Scientist: The target is a YdhG-like domain-containing protein from Actinomycetota, possibly a single domain of it: MGTIDDYLDRLGPEQRAPLQRVVDVARRIAPDAEEGTSYGMPALRLGGRPLIGITASAQHLSVFPFSPAVVEAVAPDLPGFSLSKGTIRFTAEQPVPDAVVERLVTLRRAELEG

The starting binder is a nanobody of 125 residues: EVQLVESGGGVVQPGRSLRLSCAASGFNLGISAMHWVRQAPGKGLEWIGNIYLLGDTEYNPSLKSLVTISRDDSTNTLYLQMNSLRAEDTAIYYCARQDGYYEDVPDGLLQLDYWGKGTLVTVSS

Folding the sequences together gives this model.
């Protein structure tokens, strides 16, 4: 897999748009983040460490803050979402709200800088 | 219900090759990183390698030239190809699913939260 932009370009519009929105919000919070690969997936990285990753599958979309603590912190704002350690799953029909994306990126950035 | 069932083990002669299978049900292999791990008699667990959600692989450096991990999404089956088998490759071989994607895990095997029952490979020497 290539960079985030290359990955998104391979997706159909219904998957691309909600993932692009997550990336756009994340870049606003962390404009100094670099595109790269982490855990075999496209990711934004800060100082060589993974900030946020994204994937699409036939069943769902995923955003990865790479931190169980971050997922736990935002879980109350995500009723009805499928969550696991370091993973938030969503769909085009039920996207992660922008405010929640801002919060998870802010928390993950704080983990990386603190 | 998530299930992982390994097969293809048995008795093989040194120098031969062997392909192990791991049939997954209850989830699609493409949504999780998947690993192969082995345990020789009287020894601890030894990580062999993994295949990430999107198909990239990583291997234990000491085994990299001898093993290949692959995945067939149409049959939801994970494979481990082992070549040039030696007596020290005698072990129970497990496939396992990764549930976490986060840094600073002191033992990388702690990210593996669901394991198959294993399949025994015996290399007669």
């Amino acid at each position: 897999m290539g960079t985030i932009d290359d990955y998104l370009d391979r997706l159909g519009p219904e998957q691309r748009a909600p993932l692009q929105r997550v990336v756009d919000v994340a870049r606003r919070i962390a404009p100094d983040a670099e595109e790269g690969t982490s855990y075999g997936m496209p990711a934004l990285r800060l100082g060589g460490r993974p900030l946020i990753g994204i994937t699409a599958s036939a069943q769902h979309l995923s955003v990865f803050p790479f931190s169980p603590a971050v997922v736990e912190a935002v879980a109350p704002d995500l009723p009805g979402f499928s969550l696991s350690k370091g993973t938030i799953r969503f769909t085009a029909e039920q996207p992660v709200p922008d405010a929640v994306v801002e919060r998870l990126v802010t928390l993950r950035r704080a983990e990386l800088e603190g | 219900e998530v299930q992982l069932v390994e097969s293809g083990g048995g008795v093989v002669q040194p120098g031969r090759s062997l392909r192990l299978s791991c049939a997954a049900s209850g989830f699609n292999l493409g949504i999780s990183a998947m690993h192969w791990v082995r345990q020789a008699p009287g020894k601890g667990l030894e990580w062999i390698g993994n295949i990430y959600l999107l198909g990239d692989t990583e291997y234990n450096p000491s085994l990299k030239s001898l093993v290949t991990i692959s995945r067939d999404d149409s049959t939801n089956t994970l494979y481990l190809q082992m070549n040039s088998l030696r007596a020290e490759d005698t072990a129970i071989y497990y496939c396992a699913r990764q549930d976490g994607y986060y840094e600073d895990v002191p033992d990388g095997l702690l990210q593996l939260d669901y394991w198959g029952k294993g399949t025994l490979v015996t290399v007669s020497s």

Where do the two meet?

Colleague: All the structures and binding effects here come from a computer model's assessment of the interface, with nothing measured. Numbering runs sequentially along each chain, without an antibody scheme.

In the binder's CDR1, N28 hydrogen bonds to target Q59. In CDR2, Y52 rests on the target loop residues Y39 and G40, while L54 lies against target Y7, M41 and T55. In CDR3, Y101 contacts target Y39 and F64, and Y102 meets target F66, P68 and K85, with a backbone hydrogen bond to Y39. Beside them, binder E103 sits against target R49 and P50 and forms salt bridges with R49 and R108.

Scientist: With that design as the parent, what does Y101->L in CDR3 do?

Colleague: It is predicted to destabilize the complex. The tyrosine lies against target Y39 and F64, and with leucine the model cannot place the binder reliably, so there are no new contacts to trust. In this particular parent, the interface may be unable to spare the ring's broad surface.

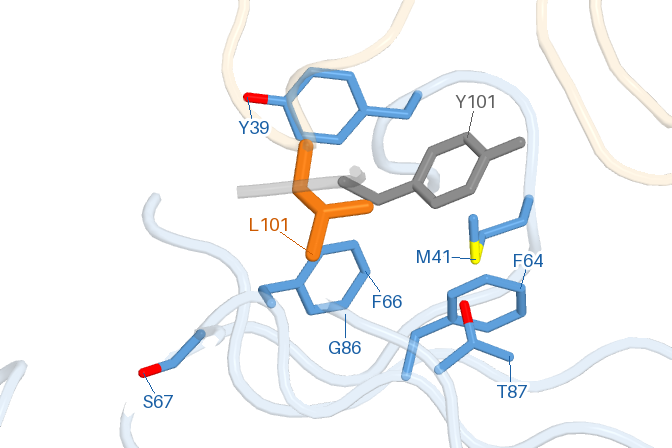
Binder mutation Y101->L, with the old side chain in gray, the new one in orange, and target residues including Y39, F64 and F66 in blue. These views use one predicted model apiece and draw its polar contacts as dashes; the text counts only contacts that most of the models share.

Scientist: What about D99->Y, in the same loop?

Colleague: The calculation disfavors it. The aspartate only grazes target S84 and K85, yet the tyrosine variant has no dependable docking. A negative charge near that lysine may matter more than such light contact suggests.

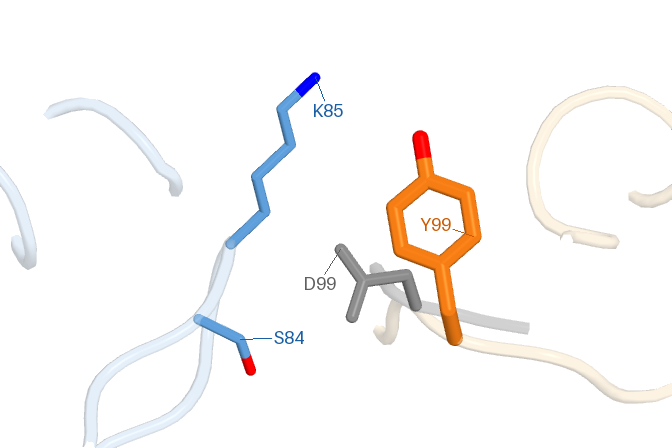
Binder mutation D99->Y beside target S84 and K85.

Scientist: And G100->T, one position along?

Colleague: That variant is less likely to bind, by the model. The glycine just brushes target K85, and with threonine the binder's position becomes uncertain. Glycine allows backbone angles that a beta-branched residue resists, so the cost may lie in the shape of CDR3.

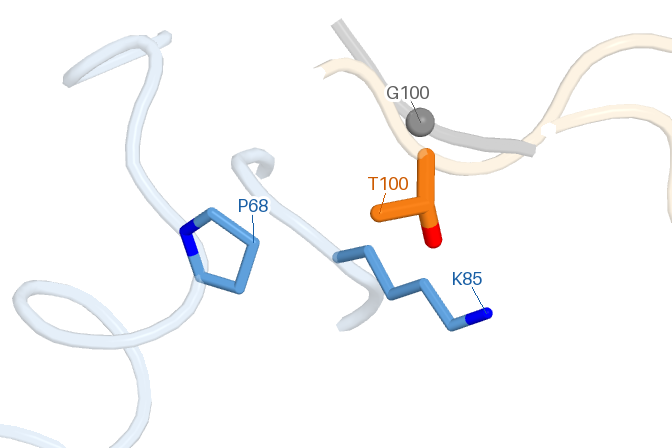
Binder mutation G100->T, laid onto the parent's pose, with target P68 and K85.

Scientist: How does E103->F in CDR3 fare?

Colleague: It is disfavored by the calculation. The glutamate pairs with target R49 on a strand and R108 on a helix. Phenylalanine cannot form either salt bridge, which plausibly explains why no convincing complex emerges.

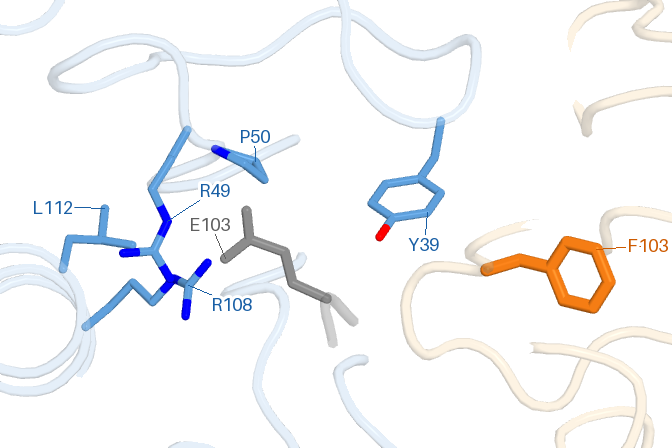
Binder mutation E103->F, overlaid on the parent's pose, near target R49, P50 and R108.

Scientist: Over in CDR2, what happens with Y52->V?

Colleague: The prediction is a less stable complex. The tyrosine covers target Y39 and G40, whereas the valine variant finds no clear placement. A glycine leaves the target's backbone exposed for a flat ring to lie on, and valine is probably too short to do the same.

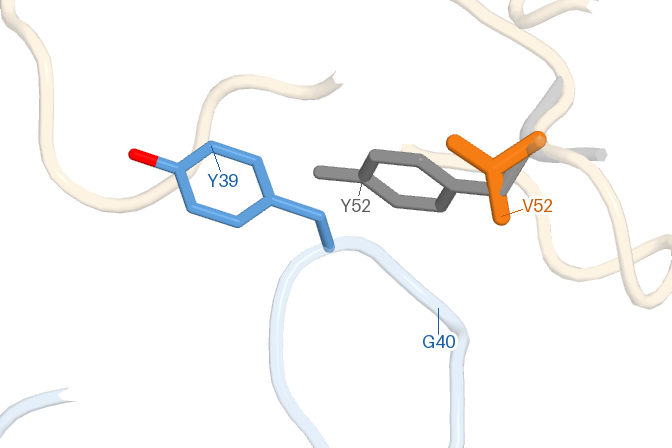
Binder mutation Y52->V, superimposed on the parent's pose, with target Y39 and G40.

Scientist: What does the model make of Q98->V, at the start of CDR3?

Colleague: It rates the variant as less likely to bind. The glutamine makes only glancing contact with target Y39, and the valine variant cannot be docked with confidence. The contacts alone don't explain this result.

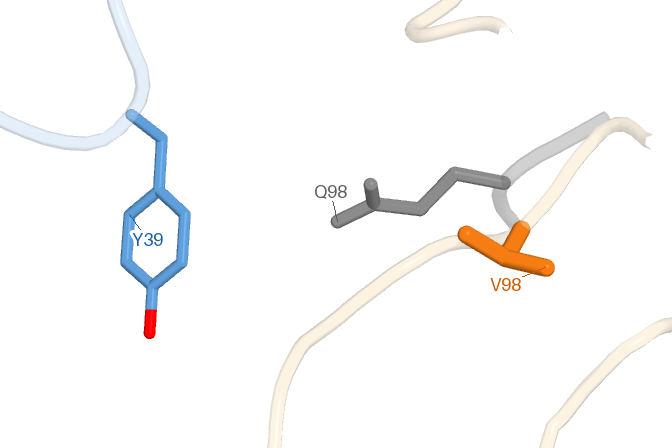
Binder mutation Q98->V, laid onto the parent's pose, next to target Y39.

Scientist: And Y52->S?

Colleague: Serine is predicted to destabilize the complex. It retains a hydroxyl but gives up the ring that meets target Y39 and G40, and the binding arrangement is left unresolved. A hydroxyl on so short a side chain seems no substitute for that surface.

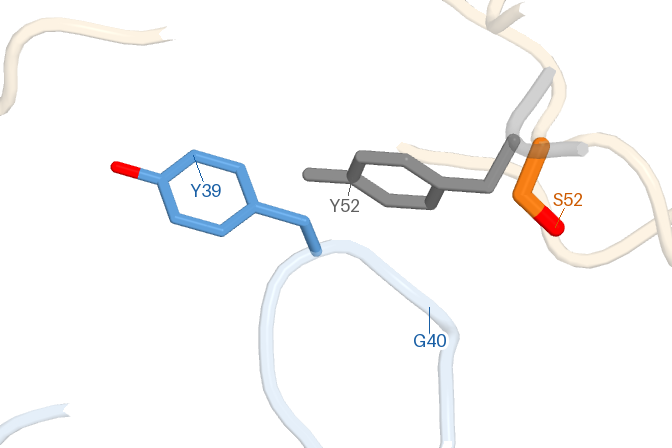
Binder mutation Y52->S, overlaid on the parent's pose, with target Y39 and G40.

Scientist: How about D99->G?

Colleague: The calculation disfavors this variant. Glycine removes the side chain near target S84 and K85, and no trustworthy pose remains. Since both adding bulk and removing it are disfavored, crowding alone is an unlikely explanation; both mutations lose the carboxylate.

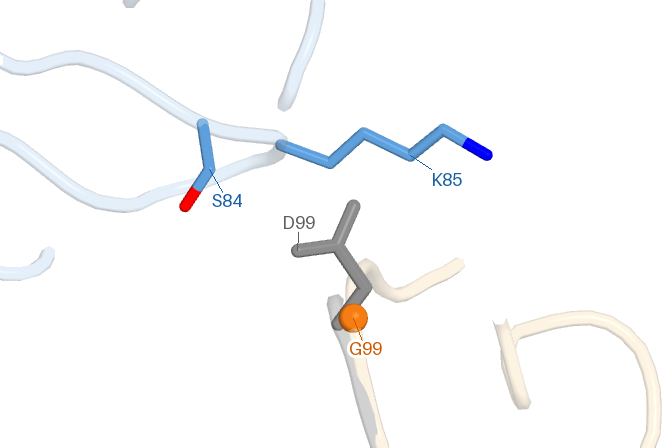
Binder mutation D99->G, superimposed on the parent's pose, near target S84 and K85.

Scientist: What comes of Y52->D?

Colleague: Binding becomes less likely, by the model. The ring against target Y39 and G40 gives way to a small charged group, and the binder has no settled position. Aspartate is costly to take out of water, and neither target residue offers a positive charge, which may add to the loss of packing.

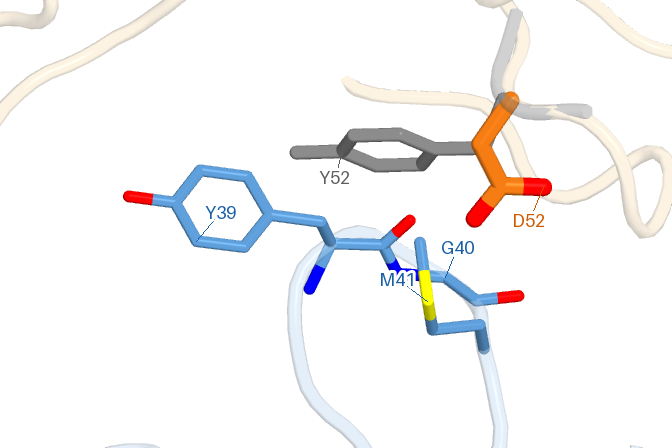
Binder mutation Y52->D, laid onto the parent's pose, with target Y39, G40 and M41.

Scientist: And E103->Y?

Colleague: It is predicted to destabilize the complex. Tyrosine can hydrogen bond, but it cannot reproduce the glutamate's salt bridges to target R49 and R108, and its own contacts are too uncertain to read. Together with phenylalanine, it suggests that this basic patch prefers a negative charge to a ring.

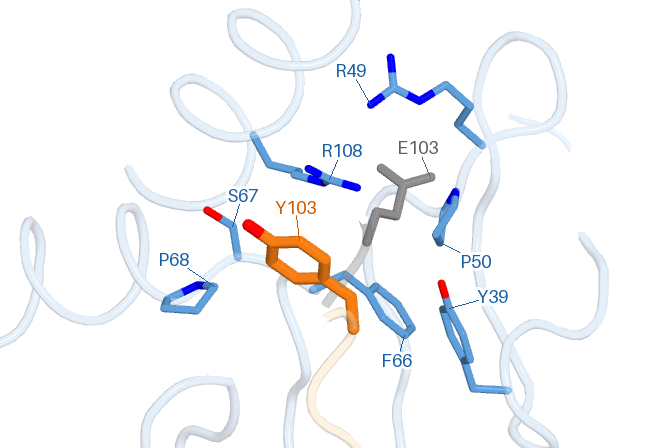
Binder mutation E103->Y among target residues including R49, P50, F66 and R108.

Scientist: Where does Y52->I rank?

Colleague: Below the parent: the calculation disfavors it. No reliable arrangement replaces the tyrosine's contacts with target Y39 and G40. Isoleucine is larger than valine and still hydrophobic, so I infer that the ring's reach or flatness matters beyond simple greasiness.

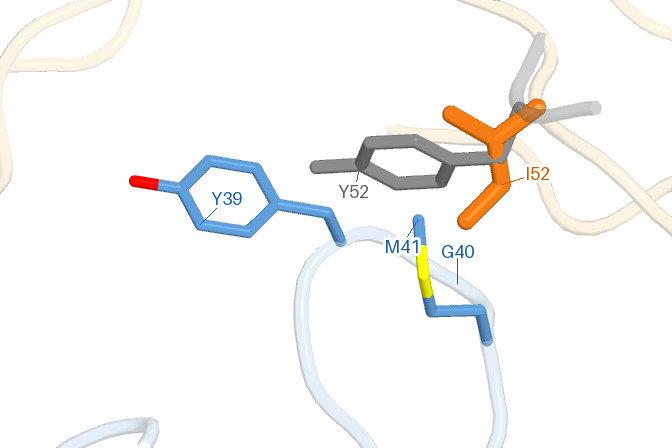
Binder mutation Y52->I, overlaid on the parent's pose, with target Y39, G40 and M41.

Scientist: What about L54->I, also in CDR2?

Colleague: By the model, it is less likely to bind, so the starting design is still the parent. Leucine fits against target Y7, M41 and T55, while the isoleucine variant yields no credible pose. The two residues are the same size, but isoleucine branches closer to the backbone, which points to shape as the cause.

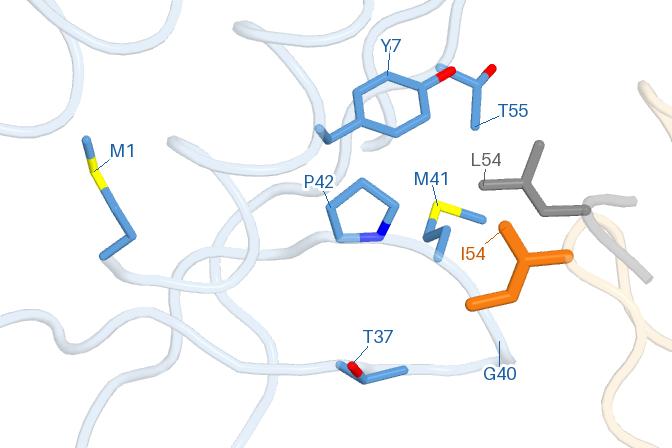
Binder mutation L54->I among target residues including Y7, M41 and T55.

Scientist: What does I31->D in CDR1 do?

Colleague: It is predicted to stabilize the complex, and this variant becomes the parent. The isoleucine only skims target S57, Q59 and H60. Aspartate hydrogen bonds to S57 and H60 and also rests against the histidine. Serine and histidine can both donate hydrogen bonds, so a carboxylate probably suits this polar patch better than a hydrocarbon does.

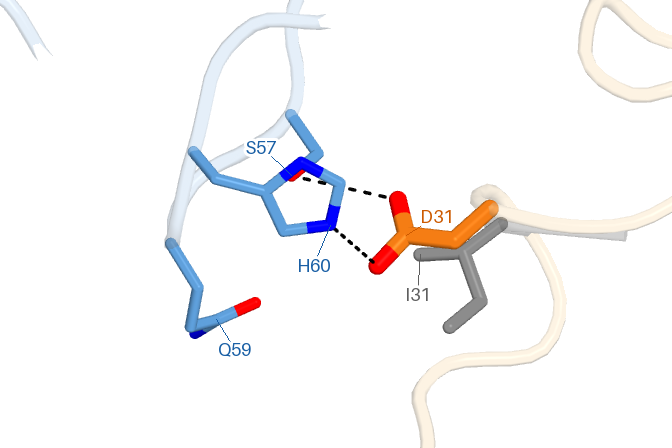
Binder mutation I31->D with target S57, Q59 and H60.

Scientist: On the parent carrying D31, how does Y101->L fare?

Colleague: Here it is favored by the calculation, and it is carried forward with D31. In this parent the tyrosine contacts target Y39, M41, F64 and F66. Leucine keeps the aromatic partners, loses M41, and forms a backbone-to-backbone hydrogen bond with target K85.

The surrounding interface shifts too. Binder E103 gains a main-chain hydrogen bond with the backbone of target F66, binder D56 takes over from Y52 against target G40, and binder Y102 loses its backbone hydrogen bond to target Y39. The smaller side chain may let CDR3 settle against the target's backbone. The same mutation is disfavored without D31, so that adjustment perhaps depends on an anchor in CDR1.

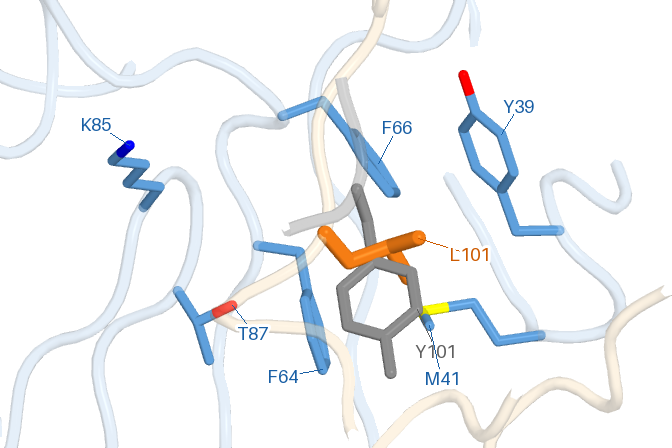
Binder mutation Y101->L with target residues including Y39, F64, F66 and K85.

Scientist: And L101->N from there?

Colleague: That is predicted to destabilize the complex greatly, so leucine stays. Asparagine preserves the backbone bond to target K85 and the contact with F64, but loses Y39 and F66. Binder Y52 regains target G40, apparently without making up the difference. Asparagine is close to leucine in shape, so the likely problem is a polar amide facing a cluster of aromatic rings.

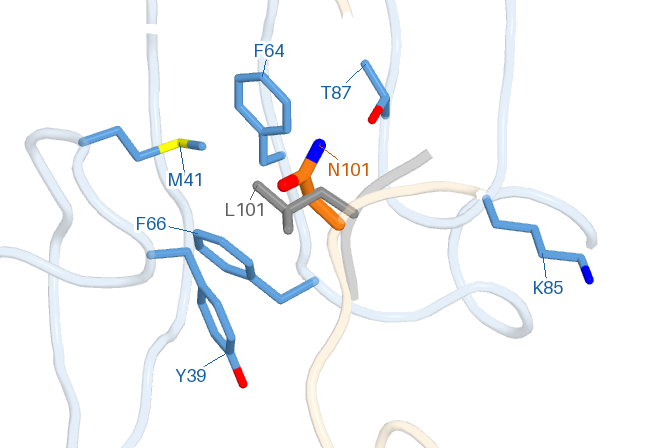
Binder mutation L101->N with target residues including Y39, F64, F66 and K85.

Scientist: What happens with G108->P, further along the binder's CDR3?

Colleague: The variant is more likely to bind, by the model, and becomes the parent, keeping D31 and L101. Neither glycine nor proline has a persistent contact with the target, so contacts don't account for the gain. Proline restricts the backbone and might hold the loop nearer its bound shape, though that is conjecture.

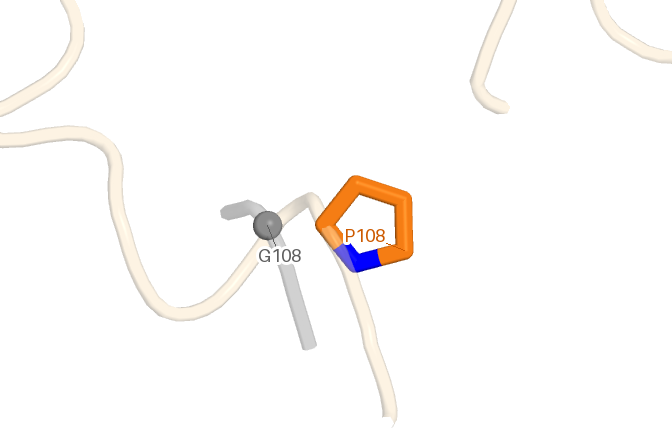
Binder mutation G108->P, with no target residue close enough to be drawn.

Scientist: How about D99->T?

Colleague: The calculation strongly disfavors it, and the parent stands. The aspartate now lies against target K85, and with threonine the model no longer settles on a bound arrangement. Threonine is polar and similar in size but uncharged. Like the tyrosine and glycine variants, it suggests a need for the acid near that lysine, although a role in shaping the loop is also possible.

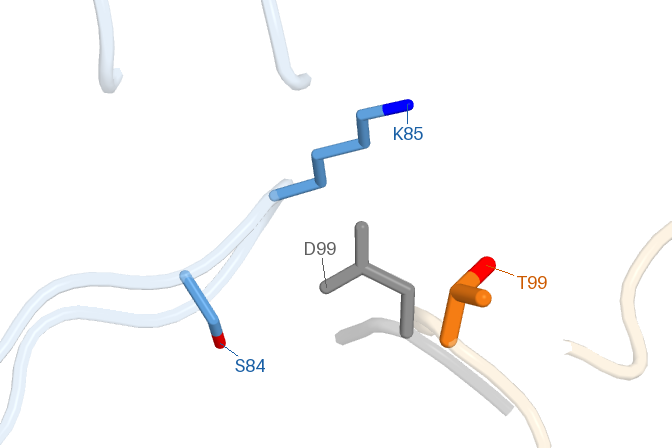
Binder mutation D99->T beside target S84 and K85.

Scientist: Which design is best overall?

Colleague: The one combining I31->D, Y101->L and G108->P. By the model, it is far more likely to bind than the starting design, and its interface is predicted with confidence. Its sequence is: EVQLVESGGGVVQPGRSLRLSCAASGFNLGDSAMHWVRQAPGKGLEWIGNIYLLGDTEYNPSLKSLVTISRDDSTNTLYLQMNSLRAEDTAIYYCARQDGLYEDVPDPLLQLDYWGKGTLVTVSS

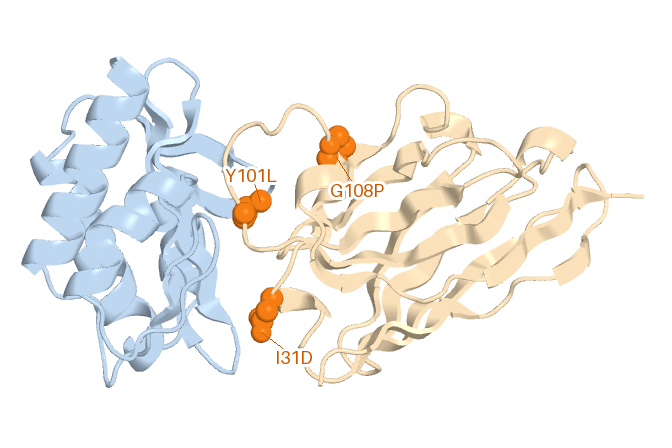
The whole final complex, with the target in pale blue, the binder in pale orange, and the side chains that differ from the start as orange spheres.

Scientist: So what does this target want from a binder?

Colleague: The predictions favor hydrophobic packing flanked by acidic side chains. In CDR3, binder L101 meets target Y39, F64 and F66 and makes backbone hydrogen bonds to K85 and T87, while binder Y102 lies against target F66, P68 and K85. In CDR2, Y52 contacts target Y39, L53 contacts F64, and L54 contacts M41 and T55. Among the acids, binder D31 hydrogen bonds to target H60, D99 sits against target K85, and E103 bridges target R49 and R108. Away from the contacts, proline is preferred to glycine at binder position 108.

The calculation argues against removing the binder's charge at 99 or 103, putting a polar amide at 101, trading the ring at 52 for a smaller side chain, or moving the branch at 54. It also prefers Q98 and G100 to the beta-branched replacements tried. The results at 52, 54, 98, 100 and 103 come only from the starting design, and context can matter: leucine at 101 is favored over tyrosine only once D31 is in place.